A minibinder for a putative TPR repeat region

A phenylalanine on one of the target's helices, with a tryptophan and a tyrosine close by, marked the site in this putative TPR repeat region from Alphaproteobacteria. Structures and binding outcomes alike were computed, and nothing was measured.

Target sequence: MRLFLMLWLLFAFPAYADFDSGLKAYNDGDYETAFKEWQTAADQGNIEAQRNLGHLYRWGKGVQQDLTQAAFWYYTAAKGGSDSAQYNLGVMYLRGEGIPRNEEEGVLWLERAAEQNNREAVERLAHLKTETDFELPAEEELFRPVKSAKKGALPGKMTTVSKKEPPLYAHLASYFDQETLEKGWKKLKAAYPELAKFKTLETRVSLQKGRYIRLYIKGKPEEIRKTCDSLNAKKQYCLISYP

Starting 94-residue binder: MEDFRLEFDEEEKKELRELAEKLIELAKKSPKKNFTFSEFFDLFRKVVPDGSERGQALFFFIYDVVFPNTPNGVSVSKEDAIKYLEELLRELER

Backbone model:
Amino acid sequence: MRLFLMLWLLFAFPAYADFDSGLKAYNDGDYETAFKEWQTAADQGNIEAQRNLGHLYRWGKGVQQDLTQAAFWYYTAAKGGSDSAQYNLGVMYLRGEGIPRNEEEGVLWLERAAEQNNREAVERLAHLKTETDFELPAEEELFRPVKSAKKGALPGKMTTVSKKEPPLYAHLASYFDQETLEKGWKKLKAAYPELAKFKTLETRVSLQKGRYIRLYIKGKPEEIRKTCDSLNAKKQYCLISYP
Amino acid sequence: MEDFRLEFDEEEKKELRELAEKLIELAKKSPKKNFTFSEFFDLFRKVVPDGSERGQALFFFIYDVVFPNTPNGVSVSKEDAIKYLEELLRELER
Repeated sequence: MRLFLMLWLLFAFPAYADFDSGLKAYNDGDYETAFKEWQTAADQGNIEAQRNLGHLYRWGKGVQQDLTQAAFWYYTAAKGGSDSAQYNLGVMYLRGEGIPRNEEEGVLWLERAAEQNNREAVERLAHLKTETDFELPAEEELFRPVKSAKKGALPGKMTTVSKKEPPLYAHLASYFDQETLEKGWKKLKAAYPELAKFKTLETRVSLQKGRYIRLYIKGKPEEIRKTCDSLNAKKQYCLISYP
Repeated sequence: MEDFRLEFDEEEKKELRELAEKLIELAKKSPKKNFTFSEFFDLFRKVVPDGSERGQALFFFIYDVVFPNTPNGVSVSKEDAIKYLEELLRELER
């Protein structure tokens, strides 16, 4: 038991250290080091590093500006639950920056951020009703330090249970069509009856043409985490991820 | 709900076939067992070097093909990446 826990802690430690090193480098004005450290952490699943890579690519700090990379790093962080990345991705969809313009996707991502109480998303959605222009946050706002200050406490996680307890999402499977999805969902519920209590959400994936339908469950964070842990222990795919 | 087959015109199909074939070739030549998002993006840029609106659309489509169940851009095995691209090629022939 103790040795098993130590192996898990050691395995996670490098990715978390790379994030903190990136933040320090950024605050010191060493943007090339910040980029390197955050790229390493982001490739290992650190959601804050993914968001911050989005910022670095967007402003060309420590790396040549590349709006496609910016949009995509925001996309990965947004799917991981970063409300800031969900907001920025939503705006990039609305403006066609780094990703082809898509108002429906833009609004959906803003709504997901607003569901997490992101103030910028709430305000932007209100302004869309009045058809006003919008602006992305200033660079200084994008890199504001996380308030936590607890280094090494939570390796790469963006989930929060302590506040408004916004709902959480888990991806269960992807399907080529609705008929296969309905059959697959019925099979999943038969194998794992605990899934039946959750609301489902189905989203089409791909820019403009749709290739997959992704099946998600939505529910209280503690229930979603427990369910995914249980499914994963039985070698059934379940991943906390936003639609 | 209707069957969600890929609906591309002939020029789009040709472009996607050429892109997928080049990415498969690059992936097979790579010594890596897995591709992170960054590593896969580097491969993609060798085939589509510009950030045009068309290149952006192609990237997001191909990402969804190669990383269908890999959230947060962690990684995909080389074998799975090639398998998914080969499945795309088969779909484009329908």

The first candidate carried Phe41→Tyr in the binder's second helix, where Phe41 lay against target Thr68 and Gln69. Predicted binding remained comparable, so the start stayed the best design so far. Tyr41 touched target Gln69 and Phe72, suggesting room for a hydroxyl on this ring.

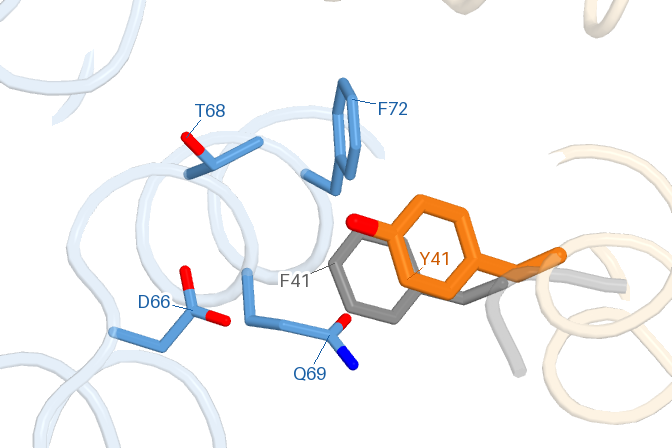
Phe41→Tyr near target Thr68, Gln69 and Phe72, with the old side chain gray, the new one orange and target residues blue. Here and below, any dashes link polar atoms that lie close in one sampled model; the text follows the consensus of the predictions, so the two can differ.

Next came Glu7→Asp + Ala57→Gln. Loop residue Glu7 had no stable partner, and Ala57, in the third helix, touched target Leu207. My read was probably no real difference in predicted affinity, and neither swap was kept. Asp7 formed a salt bridge with target Arg211 and Gln57 met target Pro100, without net benefit.

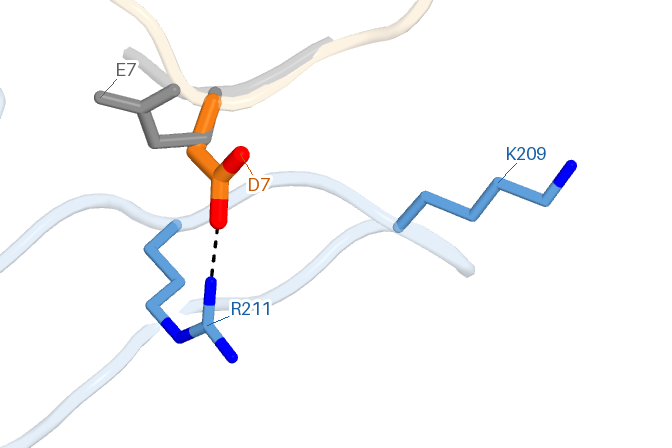
Glu7→Asp near target Lys209 and Arg211, with the old binder overlaid on the new pose.

Phe37→Val + Phe59→Tyr + Phe60→Leu + Tyr63→His changed a cluster of helical aromatics around target Phe72. Phe37 also reached target Trp73, Phe60 reached Tyr75 and Ile99, and Tyr63 reached Tyr75. Introducing these swaps lowered predicted affinity, and the model could not place the binder reliably. Smaller or more polar side chains plausibly weakened the hydrophobic cover over target Phe72.

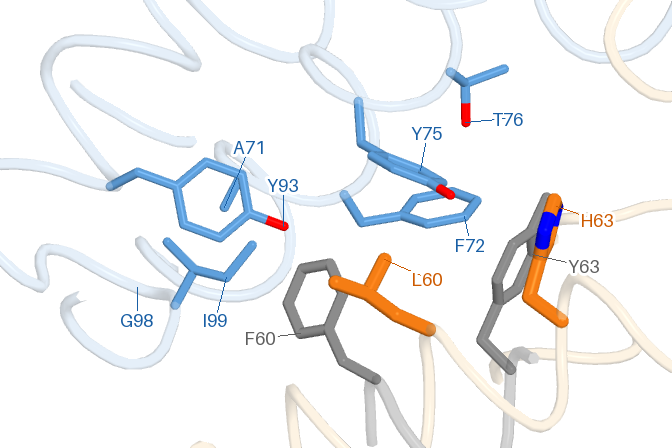
Phe60→Leu + Tyr63→His near target Phe72, Tyr75 and Ile99.

In Glu7→Val + Ser38→Asp + Phe41→Tyr + Phe61→Leu, the second swap replaced a serine hydrogen-bonded to target Gln39 and Asp43. Glu7 was unpartnered, Phe41 met target Thr68 and Gln69, and Phe61 grazed target Leu207. Modelled binding deteriorated, leaving the placement uncertain. Repulsion between Asp38 and target Asp43 was a possible cause, though untested alone.

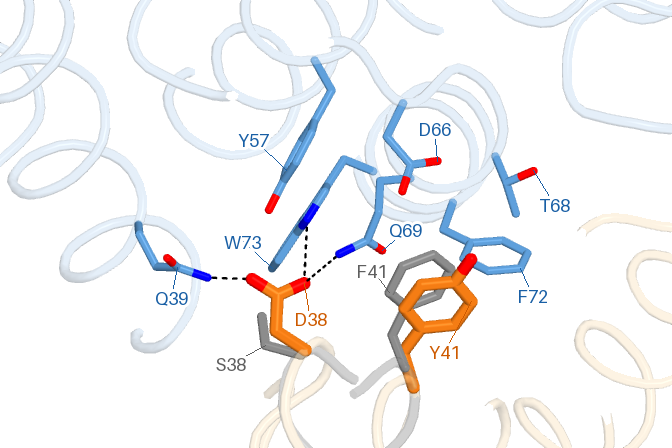
Ser38→Asp + Phe41→Tyr near target Gln39, Gln69 and Phe72.

Glu53→Gln + Ala57→Met altered third-helix residues that brushed target Pro100 and rested on target Leu207, respectively. I read the prediction as probably no real change, and the start was retained. Both new side chains touched target Pro100, Met57 kept Leu207, and binder Glu12 gained a hydrogen bond to target Lys209's backbone. Extra contact here apparently added little.

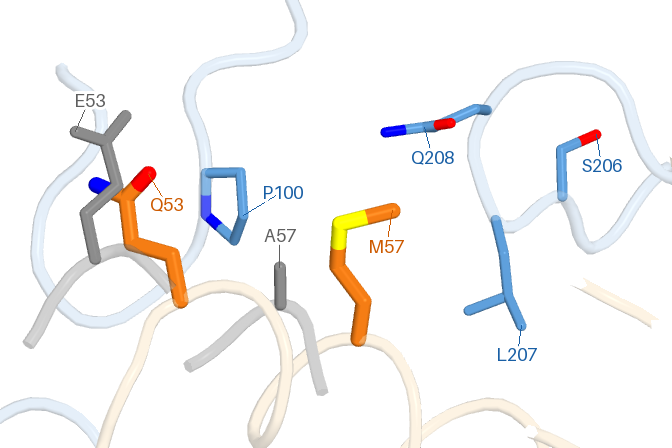
Glu53→Gln + Ala57→Met near target Pro100 and Leu207.

Phe60→Tyr added a hydroxyl to the ring nestled among target Phe72, Tyr75 and Ile99. This swap alone lowered predicted affinity, with no dependable pose. A buried hydroxyl needs space and a hydrogen-bond partner, and this hydrophobic patch may have lacked either.

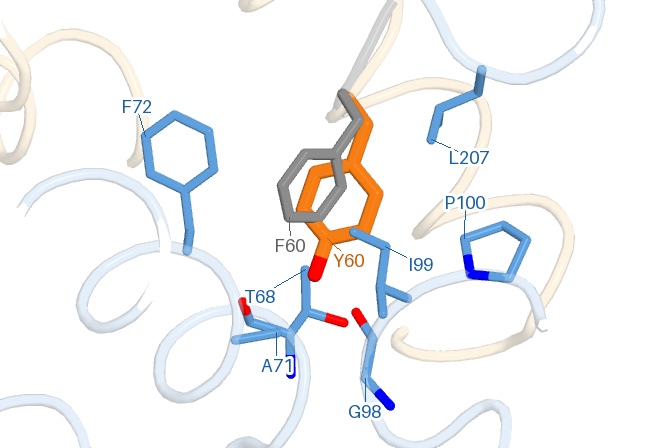
Phe60→Tyr near target Phe72 and Ile99, overlaid on the earlier pose.

Phe61→Tyr + Asp64→Thr + Phe67→Tyr + Asn72→Glu followed. Phe61 skimmed target Leu207, Asp64 formed a salt bridge with target Arg214, and Phe67 had no lasting contact. Loop residue Asn72 hydrogen-bonded through its backbone to target Gln50, and also to target Gly80's backbone. Computed binding deteriorated, and the arrangement became unclear. Threonine could not sustain the salt bridge, and glutamate lacked asparagine's side-chain donor, so either might have contributed.

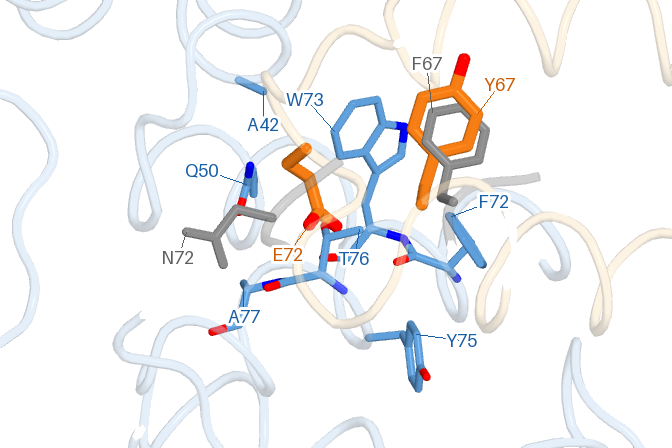
Phe67→Tyr + Asn72→Glu near target Gln50, Trp73 and Thr76, overlaid on the earlier pose.

Phe41→Asp + Phe60→Met + Asn69→His + Pro71→Trp replaced the rings facing target Thr68 and Gln69 and the target Phe72 patch, plus loop residues resting on target Tyr237 and Leu239. My read was a probable loss in predicted affinity. No trustworthy complex emerged. Removing both rings could explain it, but the loop swaps were not excluded.

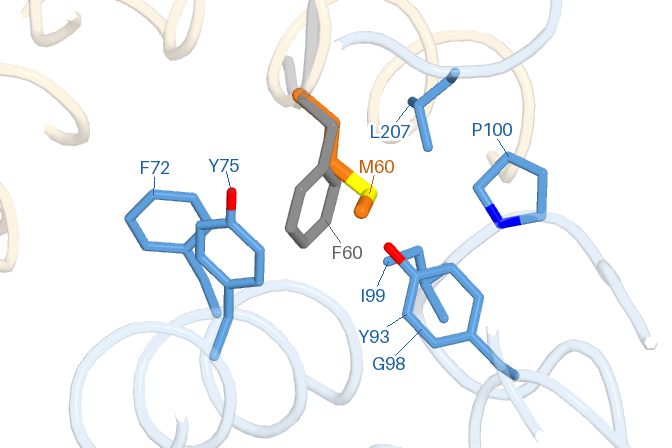
Phe60→Met near target Phe72, Tyr75 and Ile99, overlaid on the earlier pose.

Asp3→Gln + Asn72→Asp paired a loop position lacking steady contacts with the asparagine bonded to target Gln50 and Gly80. Introducing them reduced predicted affinity and left the pose unresolved. Aspartate matches asparagine in size but cannot donate a side-chain hydrogen bond to a backbone carbonyl, which made it my likelier suspect.

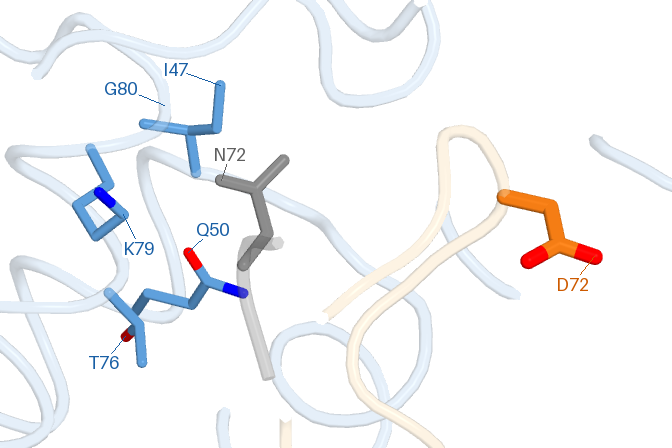
Asn72→Asp near target Gln50 and Gly80, overlaid on the earlier pose.

In Phe4→Leu + Phe59→Glu, the first ring only skirted target Phe176, while the second pressed against target Phe72. Predicted binding deteriorated, without a reliable placement. Putting a charge against an aromatic surface was probably costly, although Leu4 may have shared responsibility.

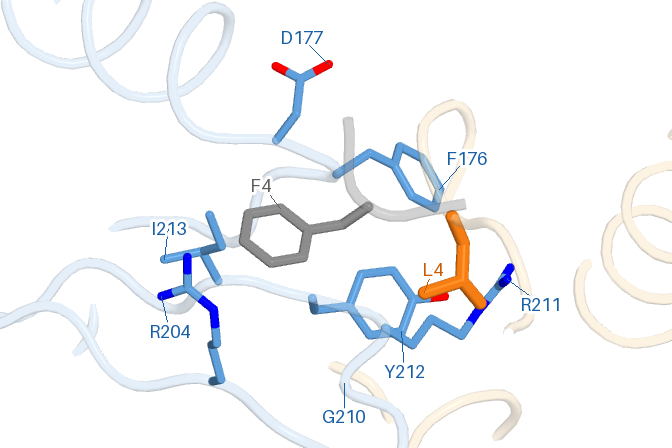
Phe4→Leu near target Phe176, Arg211 and Tyr212, overlaid on the earlier pose.

Leu6→Lys + Phe41→Tyr + Phe61→Leu + Val74→Glu came next. Leu6 rested on target Arg211 and Phe41 on target Thr68 and Gln69. Phe61 lightly touched target Leu207, as Val74 did target Asp43 and Gly45. I read this as a probable loss in computed affinity, and the pose was uncertain. Lys6 near target Arg211 and Glu74 near target Asp43 could each have brought like charges together.

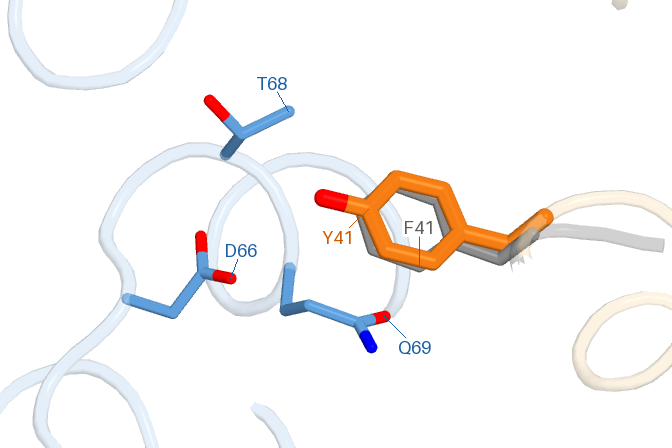
Phe41→Tyr near target Asp66, Thr68 and Gln69.

Glu53→Lys reversed the charge of a residue at the fringe of target Pro100. The swap kept predicted affinity about level and was not adopted. Lys53 stayed peripheral, which probably explained the tolerance. Binder Ser38 gained a backbone hydrogen bond to target Asp43 and Pro71 met target Lys79, while Gln56 left target Pro100.

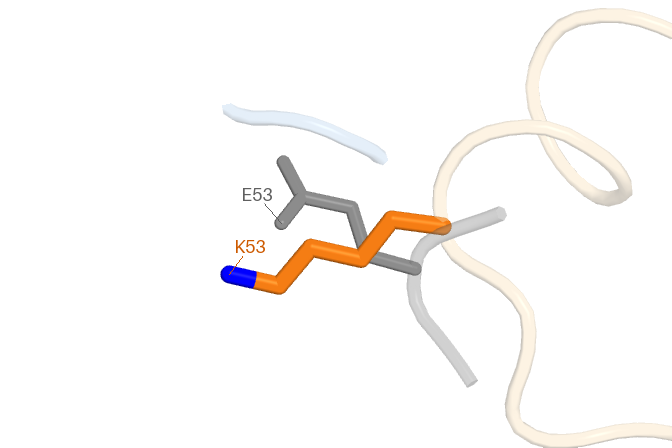
Glu53→Lys, with no target residue close enough to be drawn.

Phe37→Pro replaced a second-helix ring lying on target Phe72 and Trp73. Predicted binding improved greatly, making this the best design so far. Pro37 kept both partners and added target Asp43. The binder shifted, bringing its Phe8, Asp9 and Glu12 against target Tyr212, Lys209 and Leu207, respectively, while Tyr63 left target Tyr75 and Gln56 left target Pro100. Proline suits the beginning of a helix, and its compact ring may have allowed closer seating.

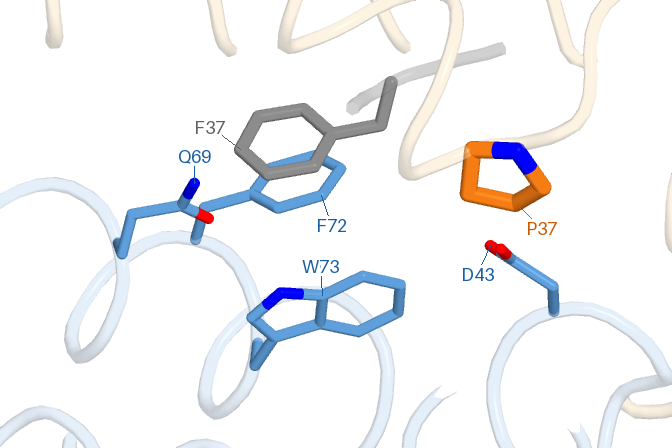
Phe37→Pro near target Asp43, Phe72 and Trp73.

On that background came Arg45→Glu + Phe60→Val. Second-helix Arg45 formed a salt bridge with target Asp66 and a hydrogen bond with Thr68, while Phe60 contacted target Ala71, Phe72, Tyr75 and Ile99. My read was a large loss in predicted affinity. No pose was credible. Charge repulsion and an underfilled hydrophobic patch were both plausible causes.

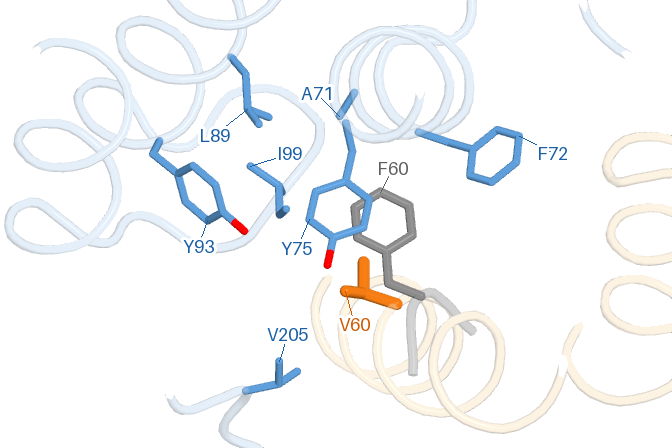
Phe60→Val near target Ala71, Phe72, Tyr75 and Ile99.

Glu7→Asn + Phe8→His changed the N-terminal loop. Glu7 now touched target Phe176 and Arg211, bonding backbone to backbone with the latter, and Phe8 lay on target Leu207 and Tyr212. Introducing the pair raised predicted affinity, and it became the best design so far. Asn7 had no steady partner, and His8 met target Lys209. Binder Glu53 gained a hydrogen bond to target Gly98's backbone, while Asp9 and Ala57 lost contacts. These changes did not clearly explain the gain.

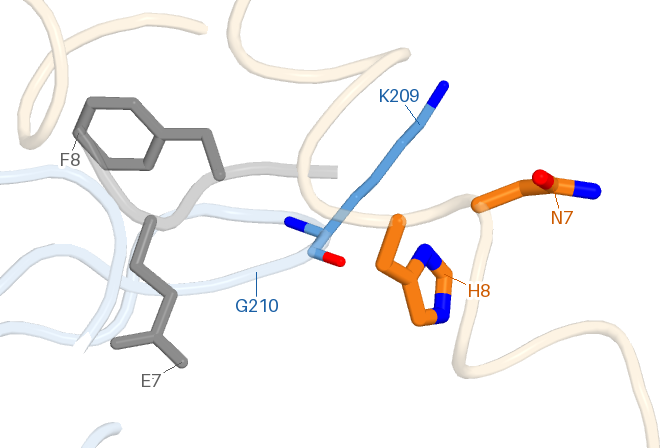
Glu7→Asn + Phe8→His near target Lys209 and Gly210, with the old binder overlaid on the new pose.

Phe41→Ile removed the ring then spanning target Thr68, Gln69 and Phe72. Modelled binding deteriorated sharply. Ile41 contacted target Phe72 and Trp73 in a shifted pose. Binder Phe61 reached target Val205 and Ser206, but Glu12 and Glu53 lost hydrogen bonds to the target backbone. Since tyrosine had been tolerated, this position probably needed a flat ring's reach, beyond mere hydrophobicity.

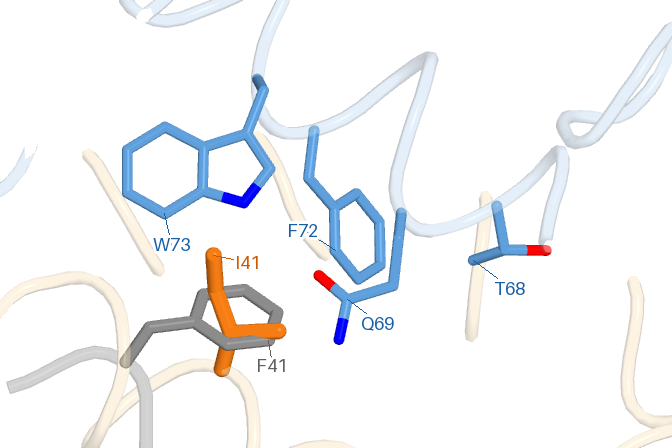
Phe41→Ile near target Thr68, Gln69, Phe72 and Trp73.

Asp9→Tyr replaced a loop residue hydrogen-bonded to target Arg211's backbone. I saw probably no real difference in predicted affinity, and the swap was set aside. Tyr9 settled on target Phe176 and the binder moved. Its Arg45 gained a hydrogen bond to target Thr68, but Asp64 lost target Arg214 and Leu92 lost target Phe176, perhaps an even trade.

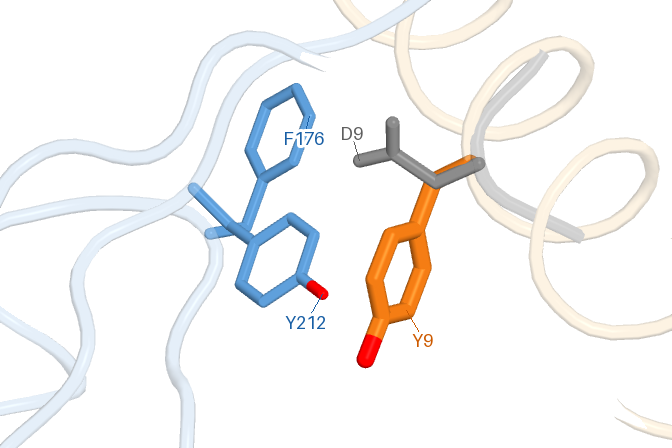
Asp9→Tyr near target Phe176 and Tyr212, with the old binder overlaid on the new pose.

Another candidate combined Phe41→Tyr + Gln56→Leu + Ala57→Pro + Val74→Gly. Phe41 touched target Thr68, Gln69 and Phe72. Gln56 met target Thr68 and Ile99, hydrogen-bonding to the former's backbone, Ala57 met target Ile99 and Leu207, and Val74 grazed target Asp43 through Gly45. Introducing these swaps raised predicted affinity, and they were kept. Tyr41 hydrogen-bonded to target Gln69's backbone, Leu56 covered target Thr68 and Ile99, Pro57 met target Ile99 and Pro100, and Gly74 bonded backbone to backbone with target Asp43. Binder Glu53 and Phe60 shed some contacts. Closer nonpolar packing and a more flexible loop may have helped, but no swap earned individual credit, and Tyr41 alone had earlier been neutral.

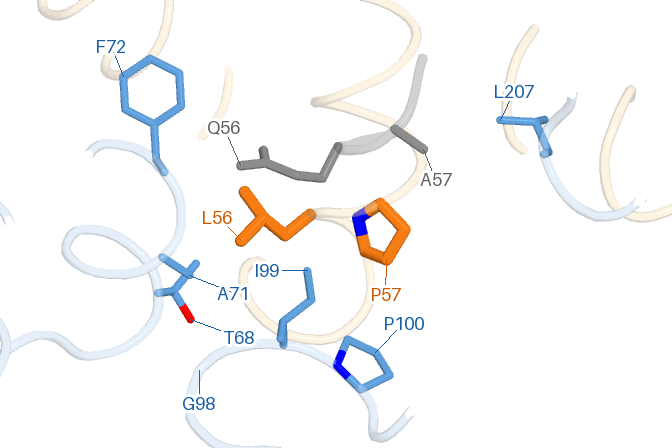
Gln56→Leu + Ala57→Pro near target Thr68, Ile99 and Pro100.

That candidate was the overall best, predicted to bind far better than the start, with a confidently modelled interface. It carried Glu7→Asn + Phe8→His + Phe37→Pro + Phe41→Tyr + Gln56→Leu + Ala57→Pro + Val74→Gly.

Final sequence: MEDFRLNHDEEEKKELRELAEKLIELAKKSPKKNFTPSEFYDLFRKVVPDGSERGLPLFFFIYDVVFPNTPNGGSVSKEDAIKYLEELLRELER

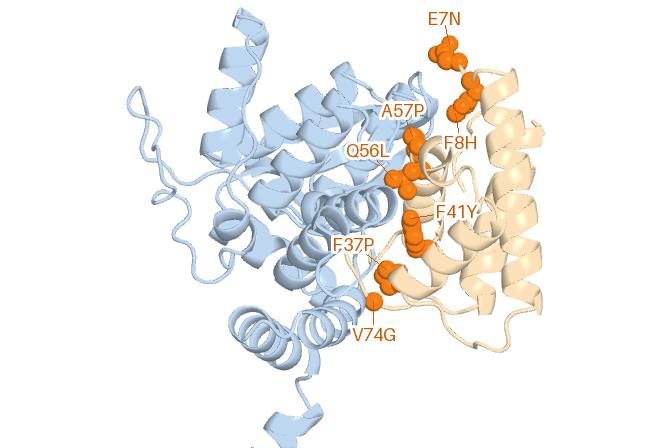
The final complex, with the target pale blue, the binder pale orange and side chains differing from the start as orange spheres.

The predictions favored surrounding target Phe72 with aromatics: Phe or Tyr at binder position 41, plus Phe59, Phe60 and Tyr63. Compact Pro37 suited target Asp43 and Trp73, and nonpolar Leu56 and Pro57 fitted against target Ile99. Around this core, the favored design kept Arg45 opposite target Asp66, Asp64 opposite target Arg214, and Asn72 bonding to target Gly45 and Gln50, while Thr36, Ser38 and the Gly74 backbone hydrogen-bonded to target Asp43. Binder position 53 tolerated either charge when tested. The clearest things to avoid were isoleucine at 41 and tyrosine at 60, each predicted to weaken binding alone. Smaller residues at 60, and acids at binder positions 38, 41, 45, 59, 72 and 74, were also disfavored, though only in combined swaps.